# Replacements in a minibinder against a Calditrichota DNA starvation/stationary phase protection protein

The target was the DNA starvation/stationary phase protection protein of a Calditrichota bacterium, possibly one domain of it. Its binding site comprised an extended loop and the helices on either side.

Target sequence: MELKTLDTLHEDTTYTQNVSDKMNGLLASFTVYYQNLRGLHWNISGPAFFQLHLQFETLYNRAAVAIDDIAERILAVNGKPLHTLEDYLQQSVIPQTRNVSDDQEAALTVANNIRLLVQAEKEILHAATEHKDDGTADLMTRLIHEQEKDHWMMRAYLGQ

Starting binder, 64 residues: MTRAERRRQLVLELQSLYDQRADVSDEAKANAFIASPEQKAEWARQKEELRQQMQAVYDQLFAL

Here is the predicted structure of the unmutated complex.
């Protein structure tokens, strides 16, 4: 018995290759951001320890959900998600951080990471909107909405 | 150089700056109980210079 191959809901292969490549860059970057947050959660010290220890954990738990959502969106548009640490480090626009334990430096690091992520999300949003890819645009809009709030919170912590 | 290649170069530069900052912090921690006030001030100056260099690289990334 032969099973009929189902039609894909995304037929523009030039667009889907391009948006998949952009989303893989975001996936890699979010994964480095996730790990940076875990390092900050472990290493944070000083008078703001309890509040930032909790805040960074909240952020990386949400980043883990976003990572899965991005990877599955890549699959939904017929892409192939990156899934090795080497590929993530090579494709990320977020640098790894090491031995950051000062609260001002930690908050600044997170704010800078978020700004780069939002920049990447807006590029994907604009491409998706241009090609009427409502599912990708919706995901990017939700991430932008959440992360602009997170960025404001880091700026508020820094007194900015 | 392509935009993607320039972005990659800037990210690697940031990675190097974070590593240099971490090395200064490790040295300061390892020597905290024997270091003079002058040496402690020098480590603080080095970290501030690295922070400023990092911000300049971030600004270039934000502008891409």
């Amino acid at each position: 018995m032969e099973l009929k191959t189902l039609d894909t809901l995304h037929e523009d292969t030039t667009y889907t290759q391009n948006v998949s490549d952009k989303m893989n860059g975001l996936l890699a970057s979010f994964t480095v951001y996730y790990q940076n947050l875990r390092g900050l959660h472990w290493n944070i010290s000083g008078p703001a320890f309890f509040q930032l220890h909790l805040q960074f954990e909240t952020l990386y738990n949400r980043a883990a959900v976003a990572i899965d959502d991005i990877a599955e969106r890549i699959l939904a548009v017929n892409g192939k998600p990156l899934h090795t640490l080497e590929d993530y480090l090579q494709q990320s626009v977020i640098p790894q951080t090491r031995n950051v334990s000062d609260d001002q430096e930690a908050a600044l690091t997170v704010a800078n990471n978020i700004r780069l992520l939002v920049q990447a999300e807006k590029e994907i949003l604009h491409a998706a909107t241009e090609h009427k890819d409502d599912g990708t645009a919706d995901l990017m809009t939700r991430l932008i909405h959440e992360q602009e709030k997170d960025h404001w919170m880091m700026r508020a912590y820094l007194g900015q | 150089m392509t935009r993607a290649e320039r972005r990659r170069q800037l990210v690697l530069e940031l990675q190097s700056l974070y590593d240099q900052r971490a090395d200064v912090s490790d040295e300061a921690k390892a020597n905290a109980f024997i270091a003079s006030p002058e040496q402690k001030a020098e480590w603080a100056r080095q970290k501030e210079e690295l922070r400023q260099q990092m911000q300049a690289v971030y600004d270039q990334l934000f502008a891409l």

The binder's helix 1 lay mainly along the target loop, S92 to D102, and its helix 2 faced the following target helix around N112 and L116. All structures and binding effects described here were computed rather than measured. Each mutant was made from, and compared with, the best design so far, called the parent. Replacements always refer to the binder.

## L14→M

L14→M raised predicted affinity over the starting design and was carried forward. Both side chains, on helix 1, rested against target P95, so unbranched methionine may simply have fitted more easily. Binder Q15 and Y18 also gained contact with target R98, although V11 lost target V93.

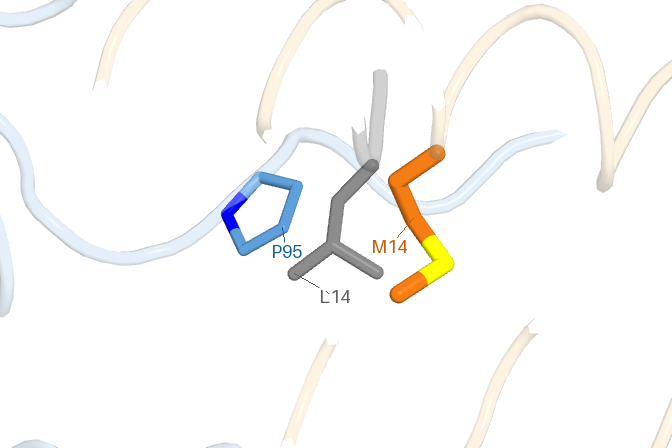
L14→M beside target P95, with the old side chain in gray, the new one in orange and target residues in blue. Dashes in these pictures mark polar contacts in a single prediction; a bond that most other predictions lack is treated as absent in the text.

## Y58→I

In the Y58→I mutant, predicted recognition of the target was far poorer than in the parent. The helix 2 tyrosine had spanned target P95, N112 and L116, whereas isoleucine reached only N112 and the binder shifted. The long aromatic side chain probably tied the target's loop and helix into one binding surface.

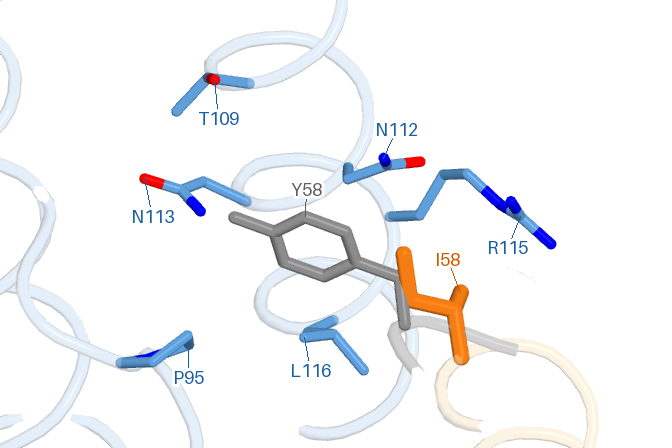
Y58→I with target P95, N112, N113 and L116.

## Y18→L/D59→E

Y18→L/D59→E was predicted to be a worse binder than the parent. On helix 1, Y18 had lain against target T97, R98 and V100 and hydrogen-bonded to T109; leucine met only P95. On helix 2, glutamate kept the charge of D59 but only grazed its salt-bridge partner, target R115. The binder also shifted, and either replacement could have been responsible.

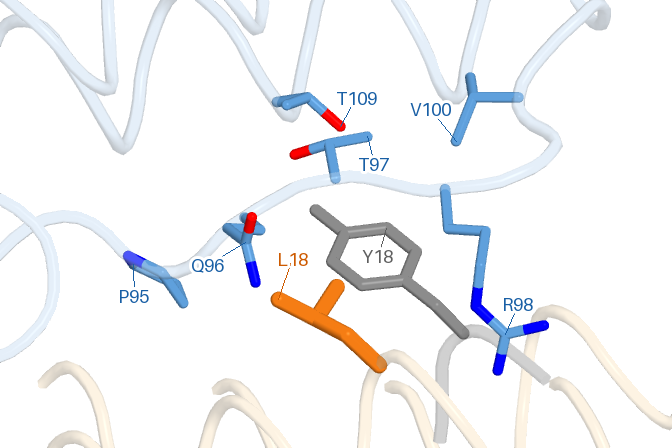
Y18→L with target P95, T97, R98, V100 and T109.

## Q55→V

With Q55→V, modelled engagement with the target weakened. The helix 2 glutamine had hydrogen-bonded to target N112, while short, nonpolar valine made no lasting contact. Binder R51 also left target L108. A polar side chain with some reach appeared to suit this position.

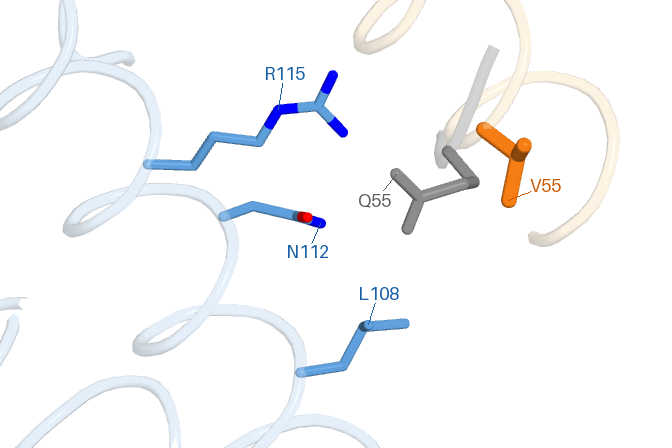
Q55→V with target L108, N112 and R115.

## R7→T/Y18→L

R7→T/Y18→L was expected to reduce binding sharply. The mutant could not be placed reliably on the target, so its contacts were unknown. In the parent, R7 on helix 1 had hydrogen-bonded to the backbone of target Q90 and lain against V93. Shortening both R7 and Y18 plausibly loosened that helix at separate points.

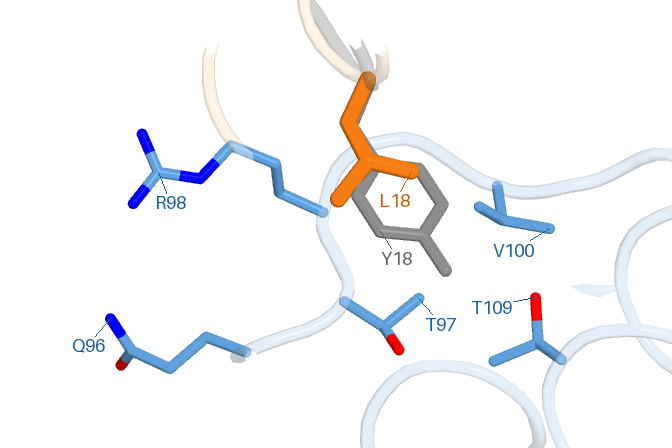
Y18→L, overlaid on the parent's pose, with target T97, R98, V100 and T109.

## R8→S/D59→N

The binder bearing R8→S/D59→N was predicted to engage the target less tightly than the parent. R8, on helix 1, had only brushed target L89 and Q90, and serine made no stable contact. Neutral asparagine gave up the salt bridge from D59 to target R115. That seemed the likelier cause, although the replacements were not separated.

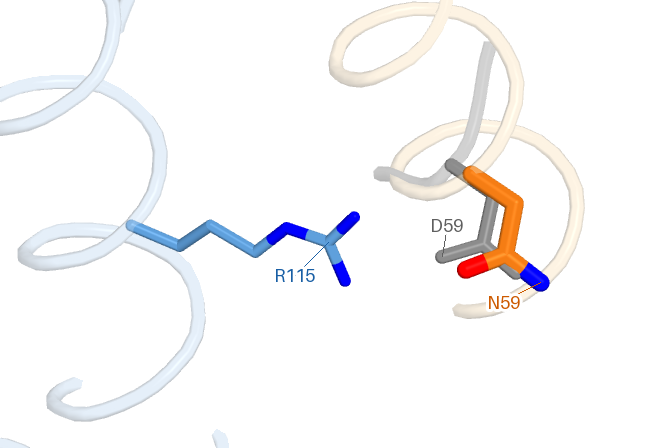
D59→N beside target R115.

## Q15→E

Q15→E increased predicted affinity, and this mutant became the parent. The helix 1 glutamine had touched and hydrogen-bonded to target R98. Glutamate formed a salt bridge with it, lay against target P95 and Q96, and hydrogen-bonded to both the side chain and backbone of Q96. Adding negative charge at nearly the same size probably suited this arginine-bearing loop.

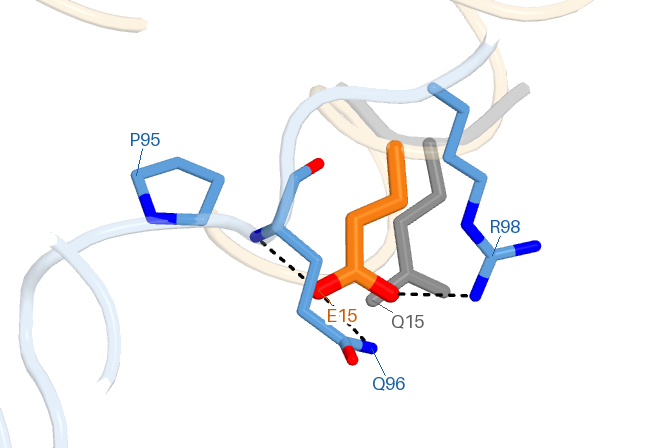
Q15→E with target P95, Q96 and R98.

## M54→I

Predicted recognition was poorer with M54→I than in the parent. The helix 2 methionine had made only marginal contact with target E105, and isoleucine made none that persisted. Binder E15 also lost target P95. These small changes did not clearly explain the result.

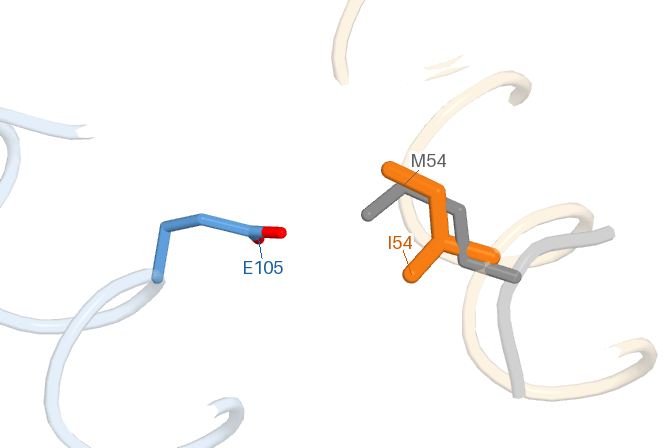
M54→I near target E105.

## R8→H

R8→H was about as good a binder as the parent in the predictions and was not kept. In this parent, R8 hydrogen-bonded to the backbone of target L89; histidine leaned against Q90 instead. The hydrogen bond at this edge of the site therefore seemed replaceable.

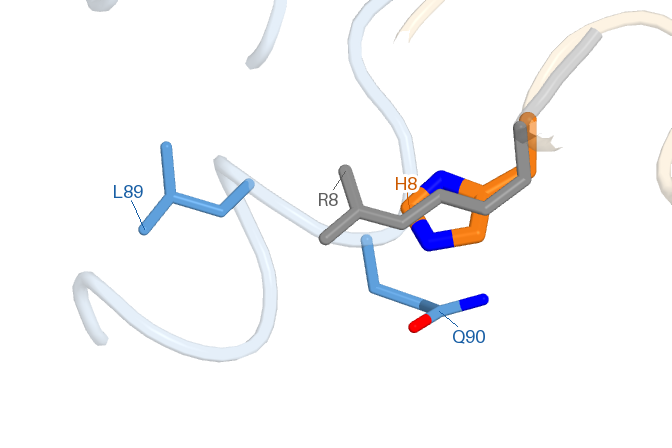
R8→H with target L89 and Q90.

## R8→D/D59→F

With R8→D/D59→F, modelled engagement fell steeply. No dependable binding arrangement emerged. Aspartate could not donate the hydrogen bond that R8 had made to the target L89 backbone, and phenylalanine could not pair with the charge of target R115. Their separate effects remained unresolved.

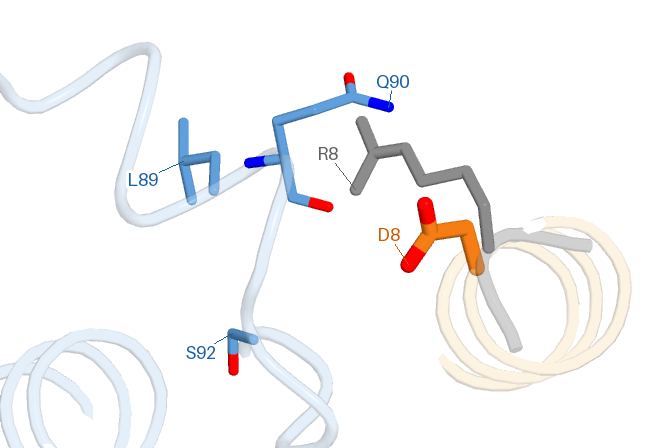
R8→D, overlaid on the parent's pose, with target L89, Q90 and S92.

## E15→L/D59→P

E15→L/D59→P was predicted to reduce binding greatly. The mutant's position on the target was uncertain. The replacements removed the carboxylates that had paired with target R98 and R115, and leucine offered no polar group to target Q96. Proline may also have distorted helix 2.

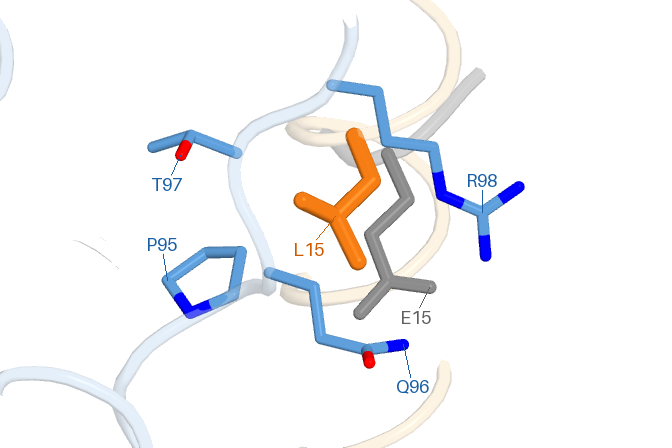
E15→L, overlaid on the parent's pose, with target P95, Q96, T97 and R98.

## D59→T

The D59→T binder was expected to hold the target less tightly than the parent. Threonine lost the salt bridge to target R115 and found no other steady partner. Nearby, binder Q55 lost its hydrogen bond to target N112, and R51 lost target L108. This single replacement suggested that the aspartate helped seat helix 2.

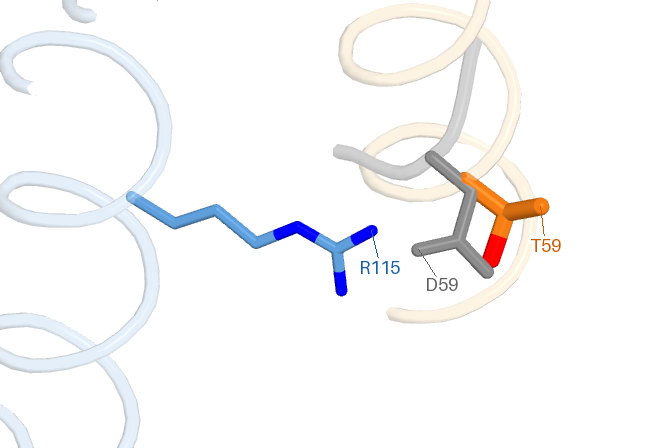
D59→T beside target R115.

## E15→Y

Relative to the parent, E15→Y lowered predicted affinity. Tyrosine still touched target Q96 and R98 and hydrogen-bonded to R98, but the salt bridge and the hydrogen bonds to Q96 disappeared. As with the original glutamine, a neutral polar group appeared to serve less well than a carboxylate.

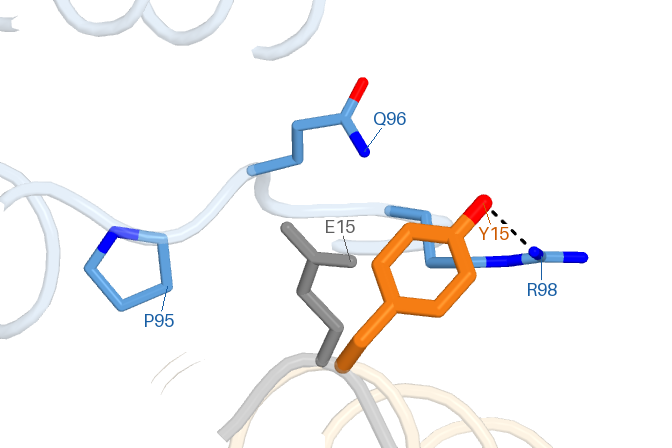
E15→Y with target P95, Q96 and R98.

## R8→W/D19→W

In the R8→W/D19→W mutant, predicted recognition roughly equalled that of the parent, which was retained. W8 lay against target Q90 instead of bonding to the L89 backbone. Further along helix 1, W19 exchanged a salt bridge with target R98 for close contact with it. Binder R21 gained a hydrogen bond to the R98 backbone, while E15 lost one to that of Q96. Gains and losses may have cancelled.

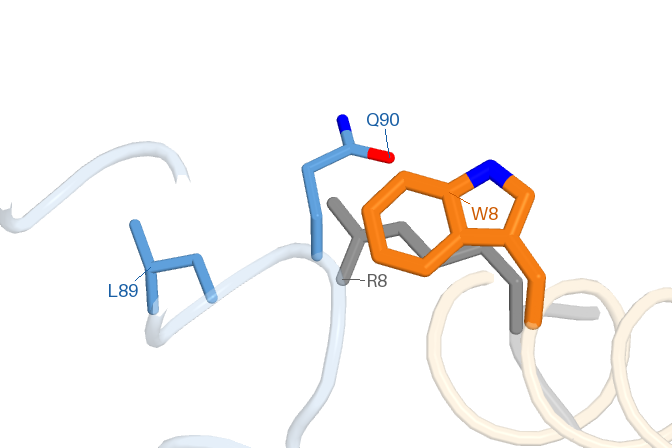
R8→W with target L89 and Q90.

## Y18→S

Y18→S was predicted to be a far worse binder than the parent. Serine only skimmed target Q96 and R98, losing the ring's contacts with T97 and V100 and the hydrogen bond to T109. A hydroxyl alone was apparently insufficient without the ring to fill the space and carry it to T109.

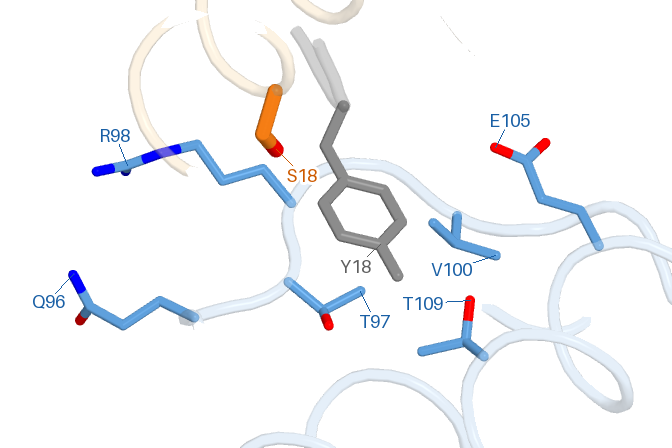
Y18→S with target Q96, T97, R98, V100 and T109.

## M14→A/Q52→E

With M14→A/Q52→E, modelled engagement strengthened, and both replacements were carried forward. Alanine still touched target P95, while position 52 on helix 2 had no lasting target contact before or after. The contacts thus did not explain the gain. Less crowding at P95 or the added negative charge could have contributed.

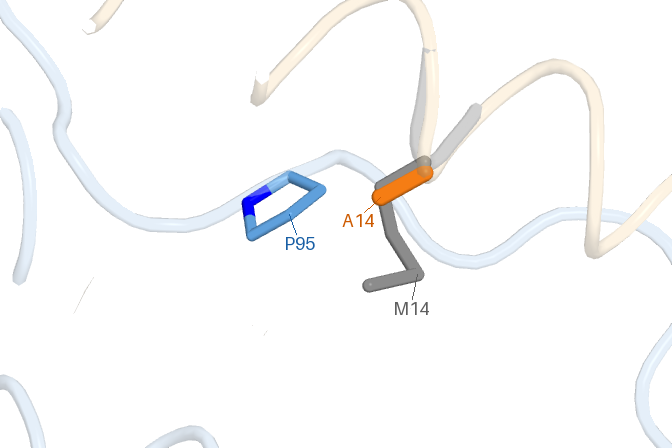
M14→A beside target P95.

## R8→L

R8→L had little effect on predicted binding and was not adopted. Leucine gave up the hydrogen bond to the target L89 backbone and hardly reached Q90, while binder R7 gained a bond to the target S92 backbone. Position 8 again appeared tolerant.

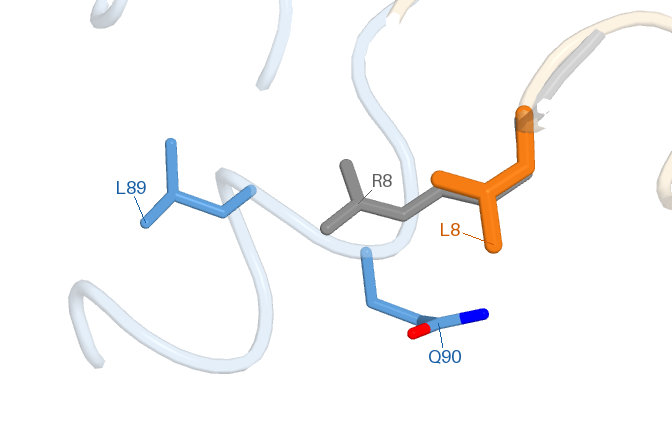
R8→L with target L89 and Q90.

## A14→F

The binder bearing A14→F was predicted to engage the target far less tightly than the parent. Phenylalanine still touched target P95, but binder E15 lost that contact, Y18 lost its hydrogen bond to target T109, and R21 lay less closely against target E105. The rigid ring probably pushed helix 1 out of place, consistent with limited room at position 14.

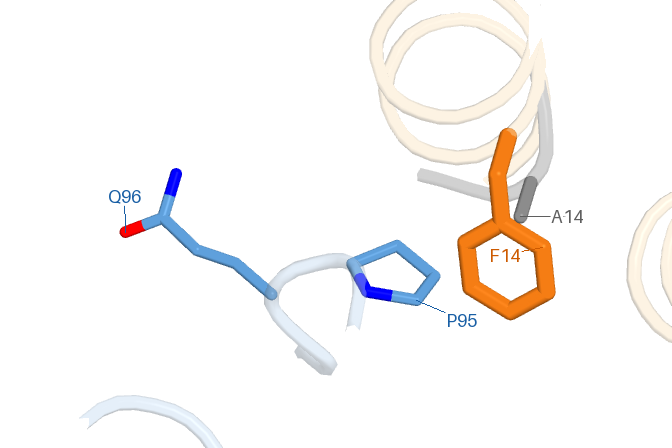
A14→F with target P95 and Q96.

## Final design

The best design was the M14→A/Q52→E mutant, which differed from the start by L14→A/Q15→E/Q52→E. It was predicted to bind far better than the starting design, with a confidently modelled interface.

Final sequence: MTRAERRRQLVLEAESLYDQRADVSDEAKANAFIASPEQKAEWARQKEELREQMQAVYDQLFAL

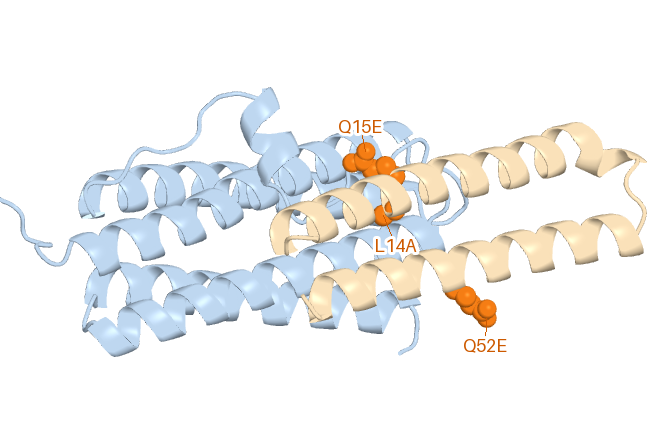
The final complex, with the target in pale blue, the binder in pale orange and side chains that differ from the start as orange spheres.

## What the target wants from a binder

The predictions favored tyrosines at binder positions 18 and 58, each joining the target's loop to its helix. Y18 covered target T97 and V100 and hydrogen-bonded to T109, while Y58 covered P95, N112 and L116 and hydrogen-bonded to N113. They also favored acids opposite the target's arginines, E15 for R98 and D59 for R115, and glutamine at 55 for target N112. Position 14, against target P95, did best with a small or flexible side chain.

Binder V11, L61 and F62 supplied nonpolar contacts across target V93, P95 and L116, and R21 paired with target E105, but none was varied. R7 and D19 were changed only alongside other residues. Position 8 accepted histidine or leucine, and tryptophan in combination with W19.

The predictions argued against shrinking either tyrosine, neutralizing position 15 or 59, placing a bulky ring at 14, or introducing isoleucine at 54 or valine at 55.